# Redesigning a nanobody against TssJ

Target, the type VI secretion system lipoprotein TssJ from Paracoccaceae (possibly one domain of it): MRFIPALLAASVLALGACKDNYDEIGKFTVELNGNNIEFVSVFDKENDYSGIRAMSPGGVKLLLIDGSAGDKDDEYGLPIISMSLQGGVTGGPLDLMFVQVFDESYDTMLTSDGPNGQHRMENLLIGDDGTISFDFSADLERVETQSEQPVAGAKGAHIEGSFSGTIPASEREGN

Starting binder, a nanobody numbered sequentially along the chain: EVQLVESGGGLVQAGGSLRLSCVASGITSGRFNNAWYRQPPGNERDWVATIAFANPHYADSVKGRFTVSRDNAKNTLYLQMNSLEPEDTATYYCWDFNLKIWGQGTLVTVSS

Predicted complex (target, then binder):
Amino acid sequence: MRFIPALLAASVLALGACKDNYDEIGKFTVELNGNNIEFVSVFDKENDYSGIRAMSPGGVKLLLIDGSAGDKDDEYGLPIISMSLQGGVTGGPLDLMFVQVFDESYDTMLTSDGPNGQHRMENLLIGDDGTISFDFSADLERVETQSEQPVAGAKGAHIEGSFSGTIPASEREGN
Amino acid sequence: EVQLVESGGGLVQAGGSLRLSCVASGITSGRFNNAWYRQPPGNERDWVATIAFANPHYADSVKGRFTVSRDNAKNTLYLQMNSLEPEDTATYYCWDFNLKIWGQGTLVTVSS
């Protein structure tokens, strides 16, 4: 089985292009409203930040994945994609809980977690070496960030694509 | 139960400084993608600053005056506010992108 080496190409990009302050540890390759976009997940060991994080509130396993498609000169700002995968520490596969995108501002967002949104995830693979990949799609609704109420008259979006990356060792061990 | 608790608000003269804190509880140590928002009296909640991917981003109205930072060992997000103006009067809230939870807010009043 050798199609996993394509993930190594993504790792090479993380090492080569943006290595000043951040390691790129993952990539979303998506189509958002017909436009191809790549969001990158980064790791910053100096500031102890990871775009792939694990935590276990109340014993429930969460895997939190963020990416930015912002220009490197804008220090990976907007647009930002965020999603959460949830499963139990003791069992059950991880499932996608929501997809959200901050595209133009932080005052509104596109989310699958609104009354008219939906999402799904397929083909989740997590390797013993921390590699992770999956496919996903979502119908996103524009909401006000504070209330999560739909913005009247605003257009939603459709997003479809995949994520691949490597969960940092510190997130696998502390988990 | 995960909760965010803001503190550090108060009354300050224009030109003064305050430092706000947002402490997360109910989780083990974690790394936050958090934002500060503020709600001026009688107005909607507006974005102030975000710290995502370790780099802060700021609304134009606070650039150069406010600094956001994070201490993951303490599960704490900070907002350092300098050169405060009466227009900065608001209740300040922290919000977590991934957990989708808000704090209860801390009031900042800047007098002339």

The structures are models, and every judgement about binding is computed from them; nothing here was measured.

## Trial 1: phenylalanine 97 to alanine, leucine 99 to tyrosine

Both replacements fell in CDR3. The double variant's affinity for the target was estimated to be far lower than that of the starting design, which remained the running best. In that design, Phe97 lay against the target's Phe102 and Tyr106, with its backbone hydrogen-bonded to Gln100, while Leu99 touched the target's Met55. The model gave no dependable placement for the variant, so its new contacts cannot be read. Alanine is probably too small to fill the space of a phenylalanine ring, but the part played by Tyr99 is unknown.

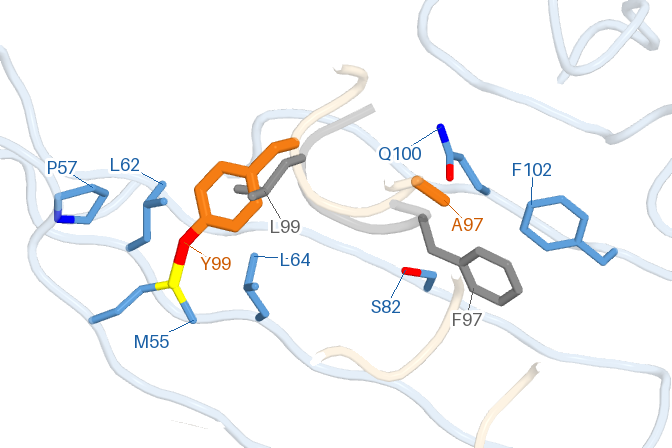
Close-up of phenylalanine 97 to alanine and leucine 99 to tyrosine, with the old side chains in gray, the new ones in orange and target residues, including Met55, Gln100 and Phe102, in blue. These views use one predicted model apiece and draw its polar contacts as dashes; only those that persist from model to model count as bonds in the text.

## Trial 2: arginine 31 to leucine, phenylalanine 53 to isoleucine

This pair, in CDR1 and CDR2, appeared to impair predicted binding to the target, and it was not kept. Arg31 had formed salt bridges with the target's Asp48 and Glu171; Leu31 kept only a marginal touch on Arg53. Phe53 had sat among Val42, Tyr49, Asp66, Gly67, Ser68, Tyr76 and Ile80 of the target, and Ile53 reached only four of these. Binder Asn33 also lost its hydrogen bond to Asp66. Leucine carries no charge to pair with the target's acids, which may be part of the reason, though the smaller side chain at 53 could matter as much.

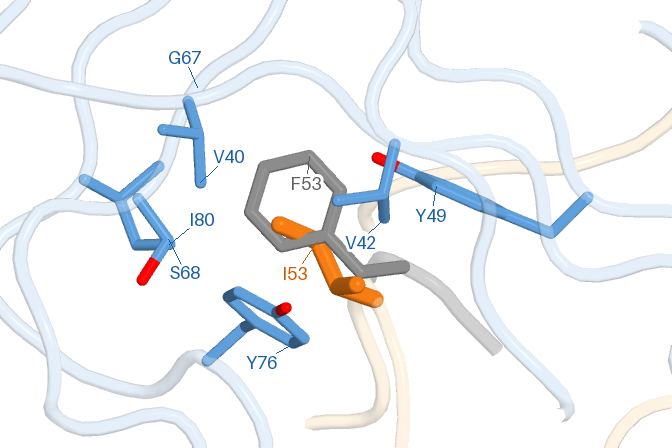
Close-up of phenylalanine 53 to isoleucine, with target residues including Val42, Tyr49, Ser68 and Tyr76.

## Trial 3: glycine 26 to valine, alanine 54 to lysine

With these replacements in CDR1 and CDR2, binding was expected to decrease greatly relative to the running best, which stayed as it was. Gly26 had made only slight contact with the target's Pro57, whereas Ala54 sat against Tyr22 and Tyr49. The variant had no reliable modelled position. Lysine is much longer than alanine and may not fit between those tyrosines, but the pair leaves valine's share open.

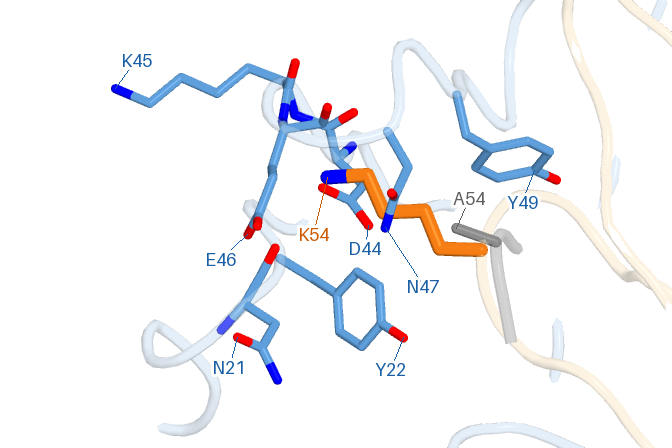
Close-up of alanine 54 to lysine, with the variant laid onto the earlier design's pose and target residues including Tyr22, Asn47 and Tyr49.

## Trial 4: arginine 31 to glutamine, leucine 99 to glutamine

The double-glutamine variant's affinity was estimated to be far lower than that of the running best, and neither replacement was carried forward. Arg31 had paired with the target's Asp48 and Glu171, and Leu99 had rested on Met55. No trustworthy pose emerged to show what replaced those contacts. Glutamine is polar but uncharged, so it could not restore the salt bridges; at 99, it also put a polar group where a greasy one had met methionine.

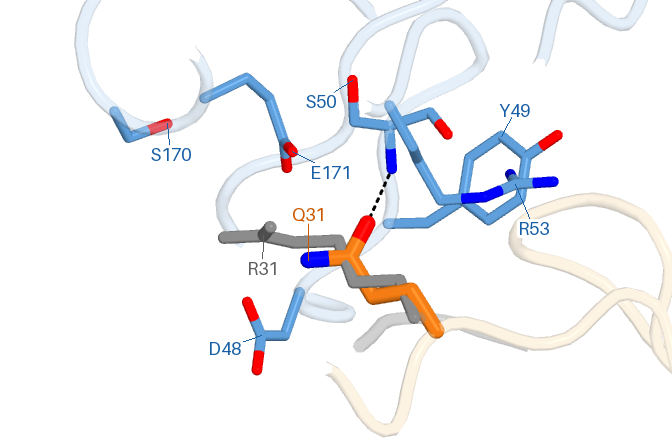
Close-up of arginine 31 to glutamine, with target residues including Asp48, Arg53 and Glu171.

## Trial 5: alanine 54 to glycine, asparagine 98 to lysine

This pair, in CDR2 and CDR3, appeared to impair predicted binding severely, and the starting design still stood. Asn98 had been well connected: its side chain hydrogen-bonded to the target's Arg53, Asp66 and Ser82, its backbone bonded to Ser84, and it lay against Leu64. The model could not place the variant with confidence. A positive lysine near the target's Arg53 may be unwelcome, though the glycine, which removes Ala54's small side chain, cannot be excluded as a cause.

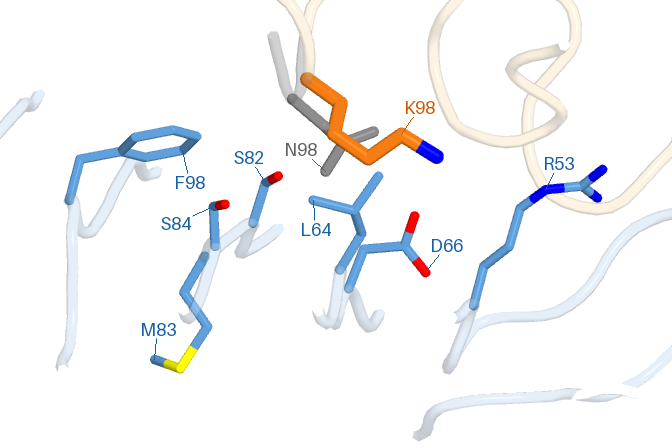
Close-up of asparagine 98 to lysine, with target residues including Arg53, Leu64, Asp66 and Ser82.

## Trial 6: tryptophan 95 to serine, phenylalanine 97 to isoleucine

With these two CDR3 replacements, binding was expected to decrease relative to the running best, and they were dropped. Trp95 had covered the target's Phe102 and Thr145, while Ser95 made no lasting contact. Ile97 kept its backbone hydrogen bond to Gln100 and its contact with Phe102, but lost Tyr106. Less hydrophobic surface against the target's aromatic residues is a likely reason, with the two positions inseparable.

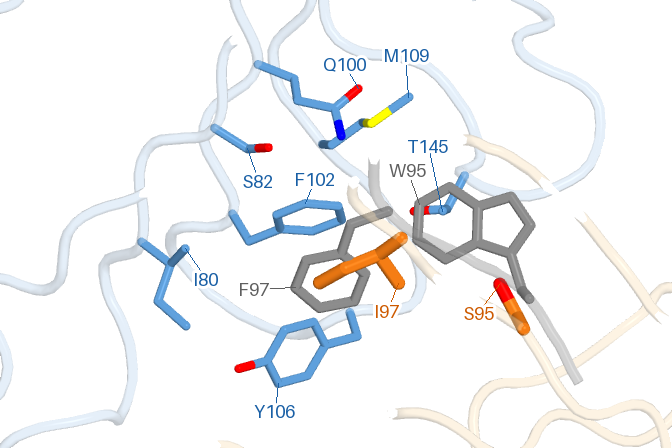
Close-up of tryptophan 95 to serine and phenylalanine 97 to isoleucine, with target residues including Gln100, Phe102, Tyr106 and Thr145.

## Trial 7: asparagine 55 to arginine, lysine 100 to arginine

This variant's affinity was estimated to be higher than that of the running best, so both arginines were carried forward. In CDR2, Asn55 had hydrogen-bonded to the target's Tyr22 and to the backbone of Glu75; Arg55 instead formed salt bridges with Asp44 and Glu75. In CDR3, Arg100 kept the lysine's salt bridges with Asp113 and Glu148, and added hydrogen bonds to Gln100 and Thr111 and contact with Met109. Positive charge facing acidic residues probably helped, but the trial does not show which arginine mattered more.

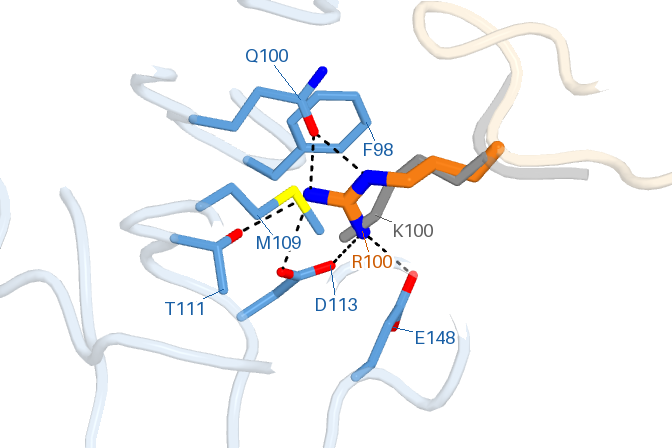
Close-up of lysine 100 to arginine, with target residues including Gln100, Met109, Asp113 and Glu148.

## Trial 8: threonine 28 to aspartate, serine 29 to lysine

This CDR1 pair appeared to improve predicted binding to the target, and the variant became the running best. None of the four side chains, old or new, held a steady contact with the target in this comparison. The only listed difference was a loss, that of Ala54 touching the target's Asn47. The contacts therefore do not explain the gain.

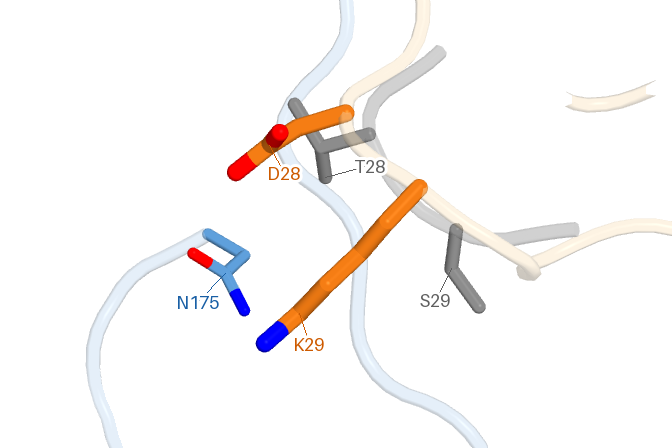
Close-up of threonine 28 to aspartate and serine 29 to lysine, with target residue Asn175.

## Trial 9: threonine 50 to serine, phenylalanine 97 to alanine

With these replacements in CDR2 and CDR3, binding was expected to decrease relative to the running best, which was left unchanged. Ser50 made much less of the contact with the target's Tyr106 that Thr50 had made. Ala97 kept the backbone hydrogen bond to Gln100 but lost Phe102. Asn33 also lost its hydrogen bond to Asp66. Both new side chains are smaller, so lost packing is a reasonable suspect, without showing which loss weighed more.

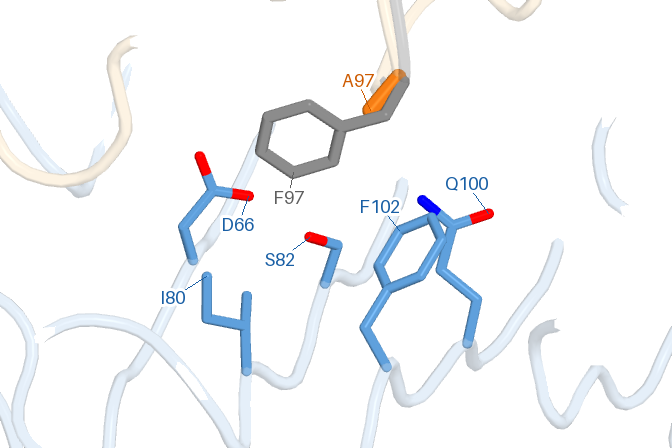
Close-up of phenylalanine 97 to alanine, with target residues including Asp66, Gln100 and Phe102.

## Trial 10: asparagine 33 to methionine, phenylalanine 53 to tyrosine

This variant's affinity was estimated to be far lower than that of the running best, and it was set aside. Asn33 had hydrogen-bonded to the target's Asp66 and touched Tyr49; Met33 held neither. Tyr53 kept the hydrophobic surroundings of Phe53 and gained a side-chain hydrogen bond to the backbone of Val40. Methionine cannot replace asparagine's hydrogen bond to an acid, which may account for some of the drop.

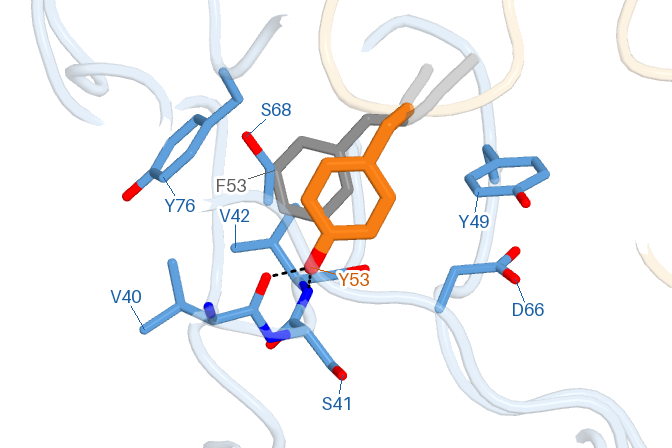
Close-up of phenylalanine 53 to tyrosine, with target residues including Val40, Tyr49, Asp66 and Tyr76.

## Trial 11: glycine 30 to alanine, phenylalanine 53 to tyrosine

This pair, in CDR1 and CDR2, appeared to impair predicted binding, and neither replacement was retained. Residue 30 had no steady contact before or after. Tyr53 kept all of Phe53's neighbors and added hydrogen bonds to the backbones of Val40 and Ser68, while Ala54 shifted from the target's Tyr49 to Asn47. On contacts alone the variant looks at least as good, so they do not explain the loss.

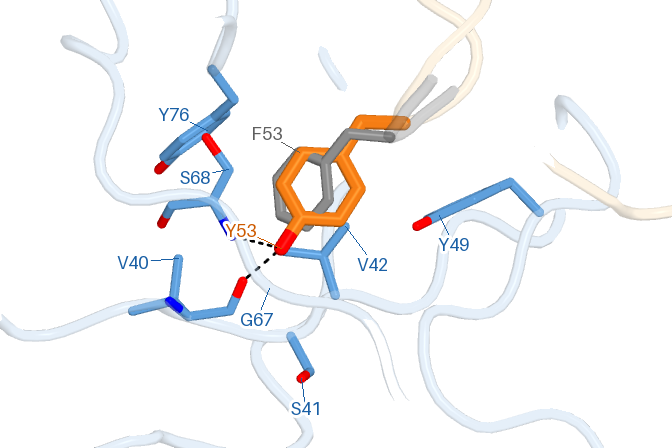
Close-up of phenylalanine 53 to tyrosine, with target residues including Val40, Tyr49, Ser68 and Tyr76.

## Trial 12: phenylalanine 32 to glutamine, phenylalanine 97 to methionine

With this pair, in CDR1 and CDR3, binding was expected to increase relative to the running best, and both replacements were carried forward. Phe32 had made only light contact with the target's Arg53. Gln32 lay against Tyr49, Ser50 and Arg53, hydrogen-bonding to Arg53 and to the backbone of Ser50. Met97 kept the backbone bond to Gln100 and touched Tyr106 as well as Phe102. Arg31 lost its salt bridge with Glu171, yet fuller contact at both replaced positions probably outweighed that.

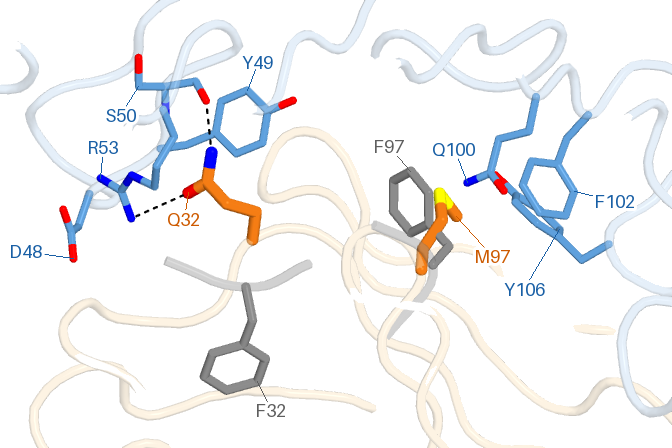
Close-up of phenylalanine 32 to glutamine and phenylalanine 97 to methionine, with target residues including Ser50, Arg53, Phe102 and Tyr106.

## Trial 13: glutamine 32 to isoleucine, tryptophan 95 to glutamine

This variant's affinity was estimated to be close to that of the running best, which was kept. Ile32 gave up the hydrogen bonds of Gln32 but still lay against the target's Tyr49 and Arg53, and added Leu64. Gln95 lost Phe102 and only grazed Thr145. The hydrophobic contact at 32 may have offset the losses, though the pair cannot confirm it.

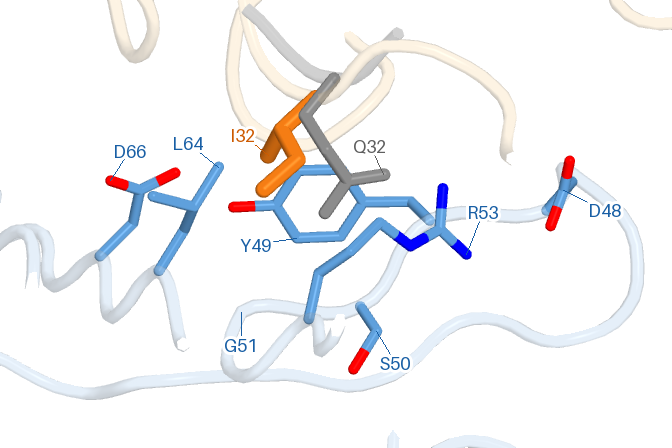
Close-up of glutamine 32 to isoleucine, with target residues including Tyr49, Ser50, Arg53 and Leu64.

## Trial 14: asparagine 98 to tryptophan, arginine 100 to tryptophan

These two CDR3 tryptophans appeared to impair predicted binding severely, and the running best did not change. Trp98 lay against the target's Arg53, Leu64 and Asp66, but lost the hydrogen bond to Asp66. Trp100 touched Met109, Thr145 and Glu148, without the salt bridges to Asp113 and Glu148. An uncharged ring cannot pair with those acids, a probable contributor alongside the change at 98.

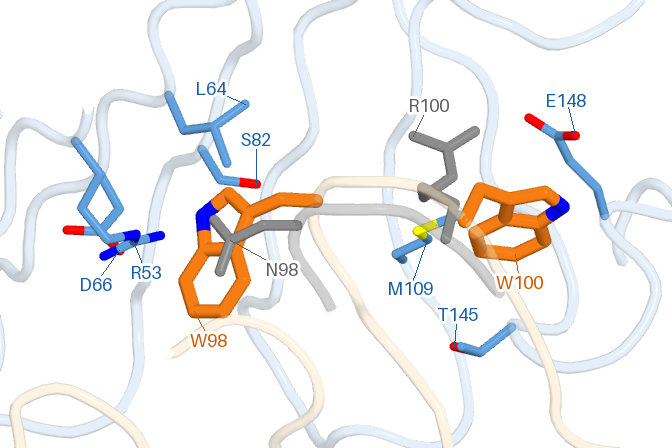
Close-up of asparagine 98 to tryptophan and arginine 100 to tryptophan, with target residues including Leu64, Asp66, Met109 and Glu148.

## Trial 15: lysine 29 to tyrosine, phenylalanine 53 to leucine

With these replacements, binding was expected to stay level with the running best, so they were not adopted. Lys29 had by now acquired a salt bridge with the target's Glu171, and Tyr29 made no steady contact. Leu53 reached fewer target residues than Phe53. Arg31, however, regained a salt bridge with Glu171, which may have made up for the lost lysine charge.

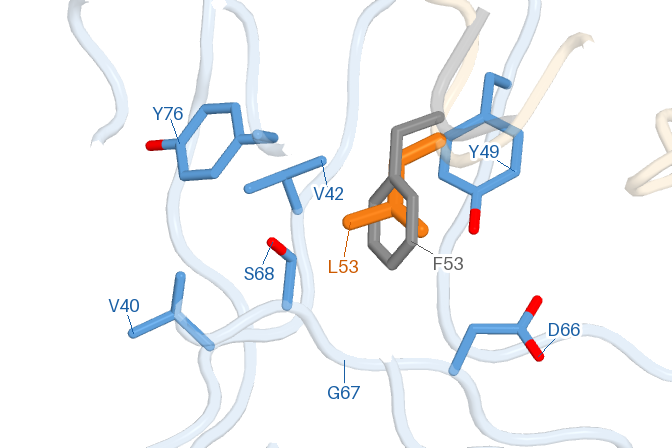
Close-up of phenylalanine 53 to leucine, with target residues including Val42, Tyr49, Asp66 and Ser68.

## Trial 16: isoleucine 27 to phenylalanine, phenylalanine 53 to methionine

This variant's affinity was estimated to be close to that of the running best, which again stayed in place. Phe27 touched the same target residues as Ile27, Met55 and Pro57. Met53 kept Tyr49, Gly67 and Ser68 and gained Val42, but lost Asp66, Tyr76 and Ile80. Both replacements kept a hydrophobic side chain in place, which probably explains the small effect.

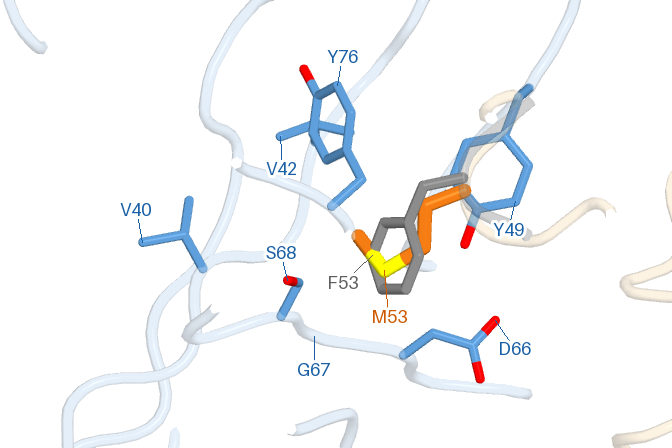
Close-up of phenylalanine 53 to methionine, with target residues including Val42, Tyr49, Asp66 and Tyr76.

## Trial 17: asparagine 98 to arginine, arginine 100 to phenylalanine

This CDR3 pair appeared to impair predicted binding severely, and it was rejected. Arg98 formed a salt bridge with the target's Asp66 and hydrogen bonds to the backbones of Ser50 and Leu64. Phe100 touched Gln100, Met109 and Glu148, but lost the salt bridges with Asp113 and Glu148. Since residue 98 gained contacts, the lost charge at 100 is the likelier cause, though not an isolated one.

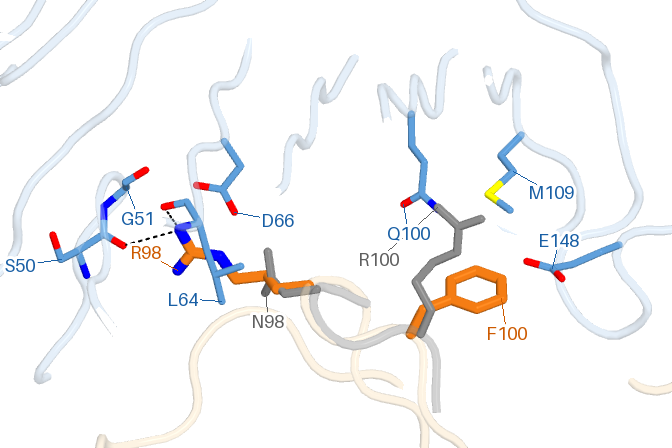
Close-up of asparagine 98 to arginine and arginine 100 to phenylalanine, with target residues including Leu64, Asp66, Met109 and Glu148.

## The final design

The overall best was the variant from trial 12, carrying Asp28, Lys29, Gln32, Arg55, Met97 and Arg100. It is predicted to bind far more strongly than the starting design.

Final binder: EVQLVESGGGLVQAGGSLRLSCVASGIDKGRQNNAWYRQPPGNERDWVATIAFARPHYADSVKGRFTVSRDNAKNTLYLQMNSLEPEDTATYYCWDMNLRIWGQGTLVTVSS

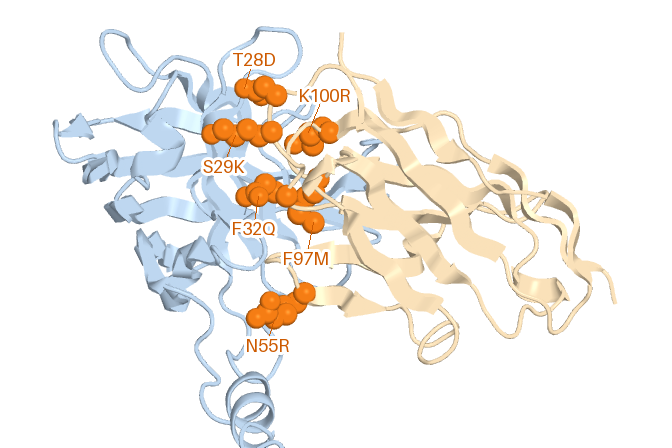
The whole final complex, with the target in pale blue, the binder in pale orange and the side chains that differ from the start as orange spheres.

## What this target wants from a binder

The predictions favor positive charge where the target is acidic. Arg100 faces Asp113 and Glu148, and both pairs that replaced it with an aromatic residue fell far behind. Arg55 faces Asp44 and Glu75, and arrived in the same favorable pair as Arg100. Near Glu171, Lys29 and Arg31 seem able to stand in for each other; losing Arg31's charge coincided with weaker predictions before Lys29 was present.

They also favor a sizeable hydrophobic side chain at 97, against Phe102 and Tyr106. Methionine came with a gain, while alanine and isoleucine came with losses. Position 53 favors a hydrophobic residue: phenylalanine was never bettered, leucine and methionine held level, and isoleucine and tyrosine appeared only in weaker pairs. Tryptophan 95 is less clear, since serine accompanied a loss but glutamine did not.

Asparagine looks best kept at 33 and 98, near Asp66, and alanine at 54, beside Tyr49. Glutamine suits 32, where isoleucine also seemed tolerable. The things to avoid are uncharged residues at 100, a shrunken side chain at 97, and lysine, arginine or tryptophan at 98. Because every trial changed two residues at once, each of these lessons is a lead to test singly, not a settled rule.